Substitutions in a minibinder against a peptidase S24/S26 domain protein

The target is a peptidase S24/S26A/S26B/S26C domain-containing protein, modelled with this sequence: MSDLDTPQEIFNTNCSTNSEPFALQNLGKYMIPEFSENCIVIIDPSMKIHNHAYTVVRYDMEIYFRQYIERGSRKFLICLNTQYDDIELKGEFTVVGCVIQQKQRKQKPLHYYHLNTSTKEMSFSASGTLKNNKEKQL

The starting design is an 85-residue minibinder: ELEIRFRYDEELGGLVVRIRFRRGNGEYRFAMLFPFKDKELEAELREIFGKEVKEVMEENDDPDEILVEVFDLFRSFLEEYFKRR

The two are predicted to dock like this:
Amino acid sequence: MSDLDTPQEIFNTNCSTNSEPFALQNLGKYMIPEFSENCIVIIDPSMKIHNHAYTVVRYDMEIYFRQYIERGSRKFLICLNTQYDDIELKGEFTVVGCVIQQKQRKQKPLHYYHLNTSTKEMSFSASGTLKNNKEKQL
Amino acid sequence: ELEIRFRYDEELGGLVVRIRFRRGNGEYRFAMLFPFKDKELEAELREIFGKEVKEVMEENDDPDEILVEVFDLFRSFLEEYFKRR
Repeated sequence: MSDLDTPQEIFNTNCSTNSEPFALQNLGKYMIPEFSENCIVIIDPSMKIHNHAYTVVRYDMEIYFRQYIERGSRKFLICLNTQYDDIELKGEFTVVGCVIQQKQRKQKPLHYYHLNTSTKEMSFSASGTLKNNKEKQL
Repeated sequence: ELEIRFRYDEELGGLVVRIRFRRGNGEYRFAMLFPFKDKELEAELREIFGKEVKEVMEENDDPDEILVEVFDLFRSFLEEYFKRR
């Protein structure tokens, strides 16, 4: 109750960190089997897009949760579920962010980015992994 | 101990719901994006969220489970909302 009158602090935190991670629910079957229908994905807007990244992209006035794939100079939004068609990005698109975690009911979160604390190298894994004690996960 | 804020974000193309709550000695904050261009949806979500989200928090100790349950509430509501349209 004491924080009901701190909208500016909340707004400033949200505005000053517009790159703050946020959650999105996967409502379709486009990304099975890696992302179950209704799972929650955590999006990091500050993560730079890269080949094979799981991304949220705005294209043609629509928002897509897909895998981003580069084939030469051509760019695609790929459905992991092969029953659905891929989309070739032809023209302007906006990367909202990359998926760094997946969450499901009664399961520990899965992580897609791992920082080696010794080498400071960030690595991406297309198969989500559980948190472990030897690496930091995003 | 629970704050919920709604704002349509044109850059993200959707309704952003920000939740802040306290559990134990920690404070948890997260944002959810609902990529819908139906701004009237915000008013209906405000009416439902306060009561039902509070119940979810009272029944769960794990912030990850709270997030999942809140999205389940949203999904159920959205399915009914779009059936009526």

All structures and outcomes here are computed predictions, untested by experiment.

Round 1 makes the substitution R75→N in the binder's second helix, and predicted affinity stays about the same. Arginine rests against target N38, whereas the shorter asparagine hydrogen-bonds to target Q25. The binder shifts, and its R18 forms a salt bridge with target E20. These changes appear to balance, so the starting design remains the parent, the design on which the next substitution is made.

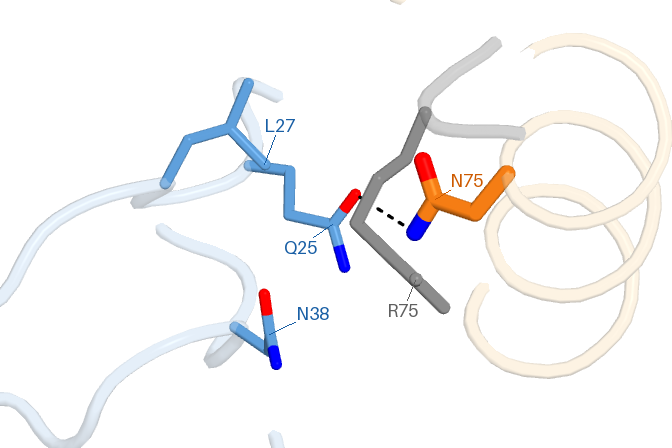
R75→N beside target Q25, L27 and N38, with the old side chain in gray, the new one in orange and target residues in blue. Throughout, dashed lines are the polar contacts of just the one model drawn; the text counts only contacts that most of the models share.

Round 2 tries K37→W in a binder loop, leaving the modelled interaction essentially unchanged. The pose moves, but neither side chain makes a lasting contact with the target. A large aromatic ring probably offers little without a surface to cover, and the parent is kept.

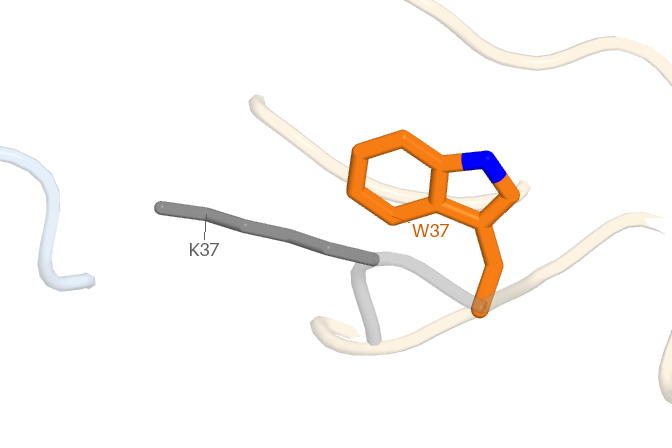
K37→W, with the old binder overlaid on the new pose.

In round 3, E44→L in the binder's first helix is expected to enhance affinity greatly. Neither residue steadily touches the target, so direct contact does not explain the gain. The binder does settle differently: its L12 meets target F22, its R18 pairs with target E20, and its D72 hydrogen-bonds to target Q25. Leucine may act indirectly, through the binder's own packing. This design becomes the parent.

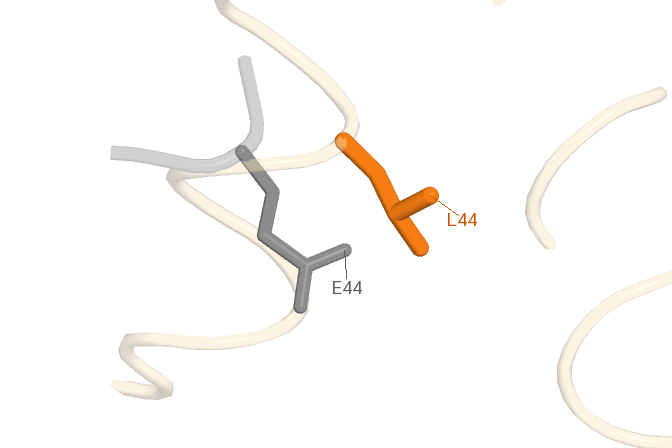
E44→L, with no target residue near enough to be drawn.

Round 4 introduces L33→V in the binder's third strand, and the modelled interaction gets much weaker. Leucine lies against target F22 and L24 while its backbone hydrogen-bonds to that of target A23, as neighbouring strands do in a sheet. Valine instead meets target F11 in a shifted pose, and binder P35 leaves target L24. Although valine generally suits strands, leucine's reach seems necessary to hold this pairing in place. L33 stays.

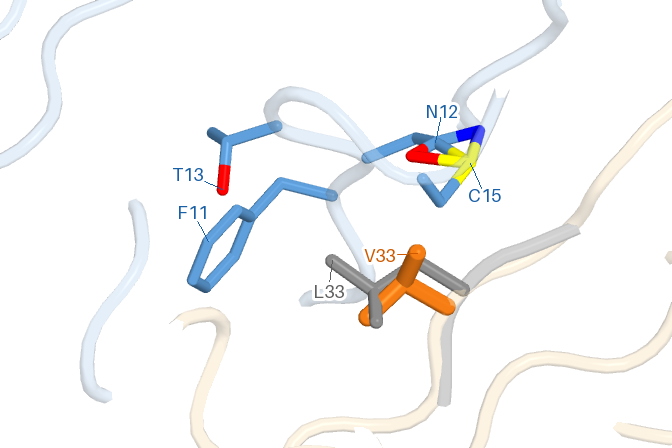
L33→V with target F11, N12, T13 and C15, the old binder overlaid on the new pose.

Round 5 combines R7→N in the first strand with L67→E, F71→G and D72→N in the second helix, a set predicted to destabilize the complex severely. The variant cannot be placed reliably on the target. In the parent, L67 and F71 share a nonpolar patch around target A23 and I40, D72 engages target Q25 and R105, and R7 has no regular partner. Putting a charge in that patch and removing an aromatic ring are plausible causes, though neither is isolated. The set is discarded.

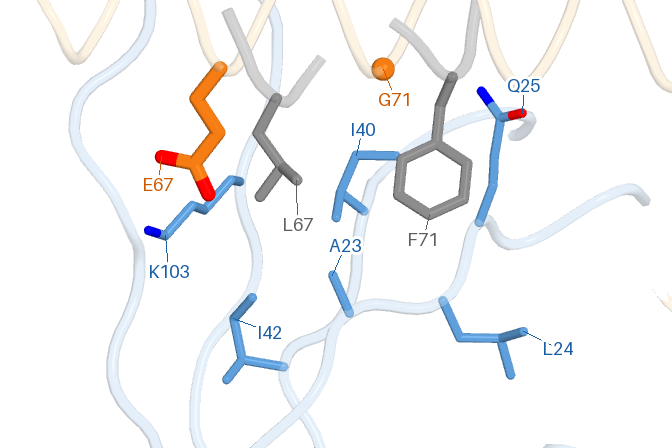
L67→E and F71→G laid onto the parent's pose, near target A23, L24, Q25 and I40.

With E3→Q, A31→S, L67→N and E69→K, round 6 is expected to reduce affinity sharply. No dependable pose emerges, so only the old contacts offer clues. Binder A31 and L67 sit against target F22 and I40 respectively, and both become polar. Binder E69 pairs with target R105, which lysine would tend to repel, while binder E3 has no steady contact. The blame cannot be divided, and the parent stands.

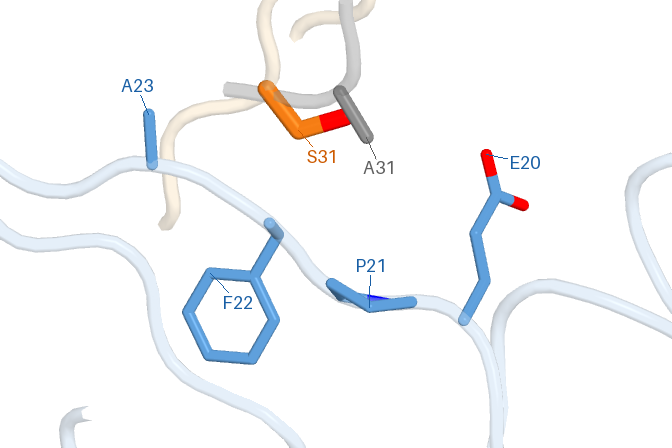
A31→S laid onto the parent's pose, beside target E20, P21, F22 and A23.

Round 7 tests R18→V in the binder's second strand, and the modelled interaction weakens greatly. Arginine's salt bridge to target E20 disappears, and the short, uncharged valine finds nothing in its place. The binder also shifts, drawing its P35 away from target L24. The charge pair may help orient the sheet, although its appearance in round 1 brought no net gain. R18 is retained.

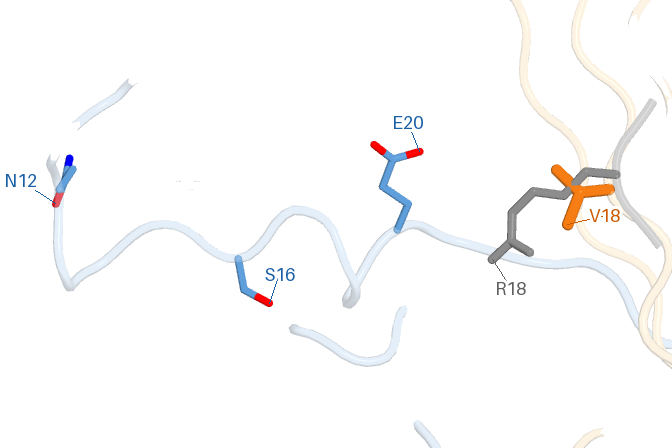
R18→V near target N12, S16 and E20.

Round 8 brings together E11→S in a loop and D64→L, L67→I and V68→Q in the second helix, with a large predicted loss of affinity. The new pose is too uncertain to interpret. In the parent, E11 has a backbone hydrogen bond with target R58, D64 pairs with target K103, L67 covers target A23 and I40, and V68 leans on target Q104 and R105. Lost charge pairing and altered packing could both contribute. None of these substitutions is kept.

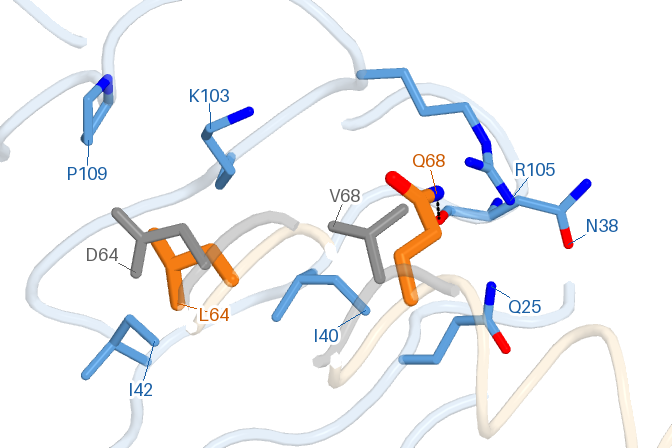
V68→Q and D64→L among target residues including I40, K103 and R105.

In round 9, E3→A in the binder's first strand is predicted to destabilize the complex. Neither residue holds a contact with the target, yet the pose changes. Binder E65 takes over from D64 in the salt bridge to target K103, while binder P35 and V68 part from target L24 and Q104 respectively. The contacts do not reveal why this substitution causes the movement. The parent is unchanged.

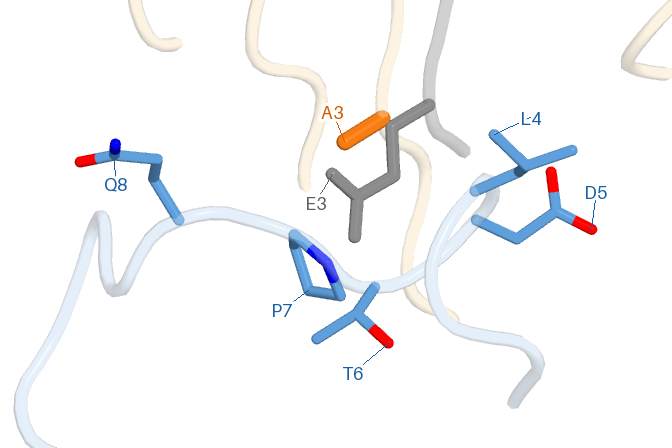
E3→A with target L4, D5, T6, P7 and Q8.

Round 10 makes L67→I alone, and the modelled interaction becomes far weaker. Leucine fits against target A23 and I40, but isoleucine only grazes I40. As the binder shifts, it also loses the contacts from its L12, P35 and D72 to target F22, L24 and Q25. The two side chains are equal in size and similarly hydrophobic, which points to shape: isoleucine branches closer to the backbone. Leucine stays.

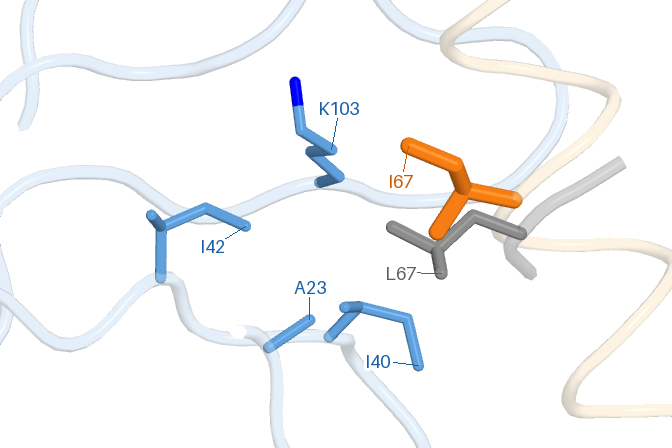
L67→I beside target A23, I40, I42 and K103.

Round 11 joins E3→D, R5→K and R7→F in the first strand to R75→K in the second helix, and is expected to reduce affinity substantially. Binder positions 3 and 5 still lack steady contacts, F7 just brushes target N14, and K75 keeps a hydrogen bond to target N38 without arginine's packing. In the shifted pose, binder L12, A31 and L33 all leave target F22. Uncovering that ring may explain the loss, but no single substitution can be blamed. The parent carries on.

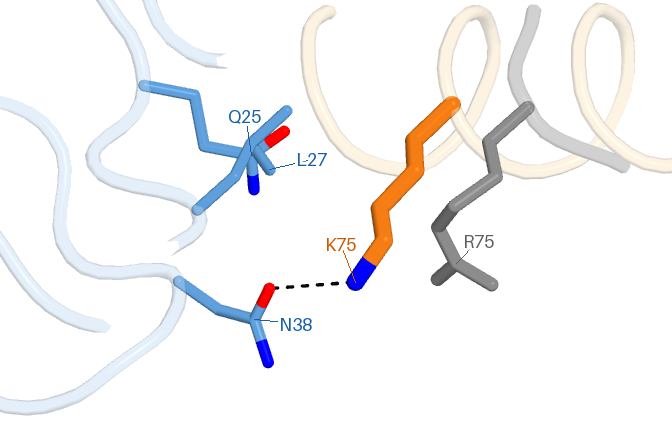
R75→K near target Q25, L27 and N38, with the old binder overlaid on the new pose.

For round 12, E65→R in the binder's second helix is predicted to destabilize the complex markedly. Glutamate lies along target R105 and hydrogen-bonds to the backbone of target K106. The arginine variant has no trustworthy pose, but repulsion is a reasonable inference, since it brings a positive charge toward an already basic stretch. E65 is kept.

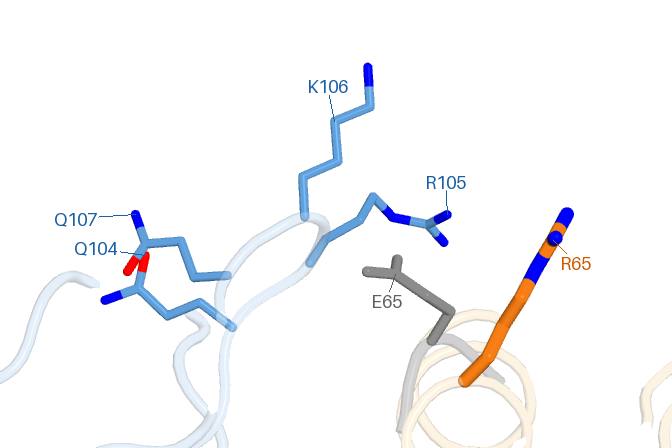
E65→R with target Q104, R105, K106 and Q107.

Round 13 places A31→K in the binder's third strand, and the modelled interaction gets much stronger. Lysine preserves alanine's contact with target F22 and its backbone hydrogen bond to target A23, and also reaches target E20. Its long hydrocarbon stem probably adds packing surface. Its charge may suit the acidic neighbour too, although no salt bridge is seen. The new parent carries both L44 and K31.

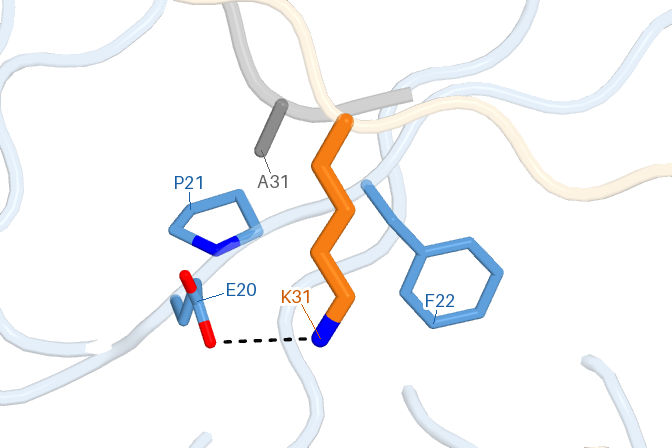
A31→K beside target E20, P21 and F22.

In round 14, V68→F in the second helix is expected to reduce affinity greatly. Phenylalanine keeps valine's contacts with target K103, Q104 and R105 and adds target I40. In the shifted pose, binder R29 meets target N14, binder D72 loses target Q25, and binder E65 trades its packing on target R105 and its bond to K106 for a salt bridge with R105. Accommodating the ring may cost this parent more than the new contacts return. The substitution is set aside.

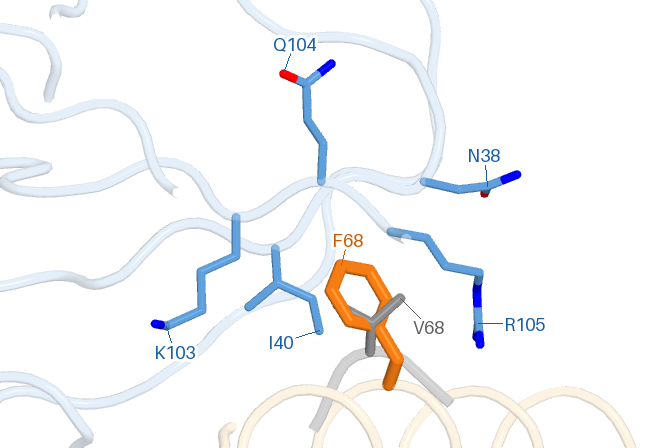
V68→F among target N38, I40, K103, Q104 and R105.

Round 15 applies N25→K in a loop, E27→D in the third strand, and L44→I and P63→A in the helices; the modelled interaction is much weaker. None of these positions steadily contacts the target before or after. Nevertheless, binder L12 moves from target F22 to V96, and binder E65 stops lying along target R105 and replaces D64 as the partner of target K103. The effect looks indirect, its source is unresolved, and the parent is retained.

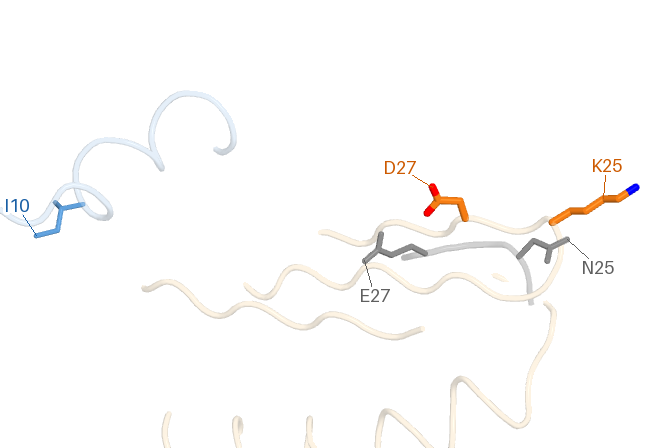
E27→D and N25→K with target I10.

Round 16 combines I4→L, G13→L and P35→V in the strands with V68→F in the second helix, and is predicted to stabilize the complex. Where glycine had no lasting contact, binder L13 nestles against target R58, M61, E62 and I63. Binder position 35 moves from target L24 to I63, F68 again adds target I40, and position 4 stays clear of the interface. This design replaces the parent.

The shifted pose also brings backbone hydrogen bonds from binder E10 and K37 to target R58 and M61 respectively. Binder L12 exchanges target F22 for V96, D64 loses its packing on target K103, and E65 loses its bond to target K106. The broader contact around target I63 is a plausible source of the gain, but no single substitution can take the credit. Since F68 alone was unfavorable, its companions seem to offset or accommodate it.

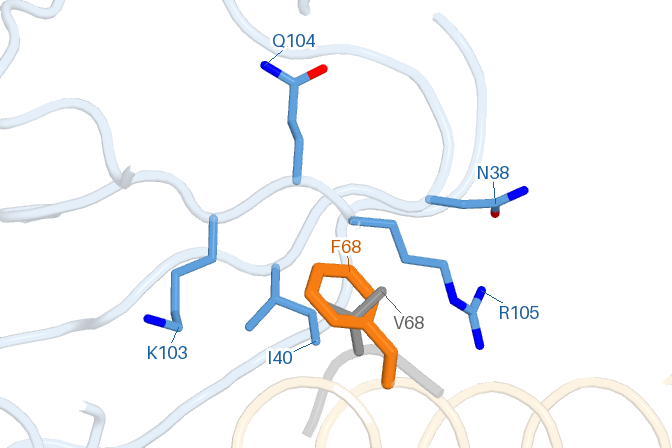
V68→F in the round 16 design, with target N38, I40, K103, Q104 and R105.

The best design overall comes from round 16. It carries I4→L, G13→L, A31→K, P35→V, E44→L and V68→F, and its predicted affinity is far higher than that of the starting design.

Its sequence is: ELELRFRYDEELLGLVVRIRFRRGNGEYRFKMLFVFKDKELEALLREIFGKEVKEVMEENDDPDEILFEVFDLFRSFLEEYFKRR

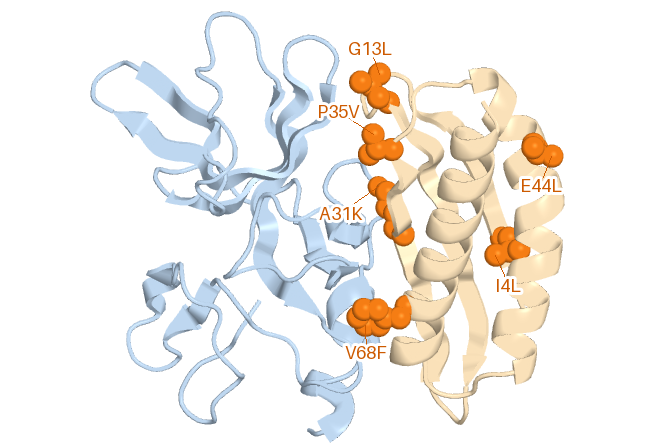
The whole final complex, with the target in pale blue, the binder in pale orange and side chains that differ from the start as orange spheres.

Against this target, the predictions favor a binder strand that pairs with the backbone of target A23, with lysine at binder position 31 reaching target E20 and F22, and leucine at 33 covering target F22 and L24. Alongside it, they favor a helix that presents L67 and F71 to the nonpolar surface around target I40. Shape appears to matter as much as hydrophobicity, so valine at 33 and isoleucine at 67 are best avoided.

Around this core, the models prefer complementary charges: binder R18 facing target E20, and acidic binder residues at 64, 65, 69 and 72 facing target K103 and R105. Removing R18 or placing arginine at 65 is strongly disfavored, whereas position 75 tolerates asparagine. Nonpolar L13 and V35 extend the binder toward target I63, but they are supported only as a group with L4 and F68, and F68 alone is disfavored. The predictions also favor keeping binder L44 and E3, which influence the modelled interaction without steadily touching the target.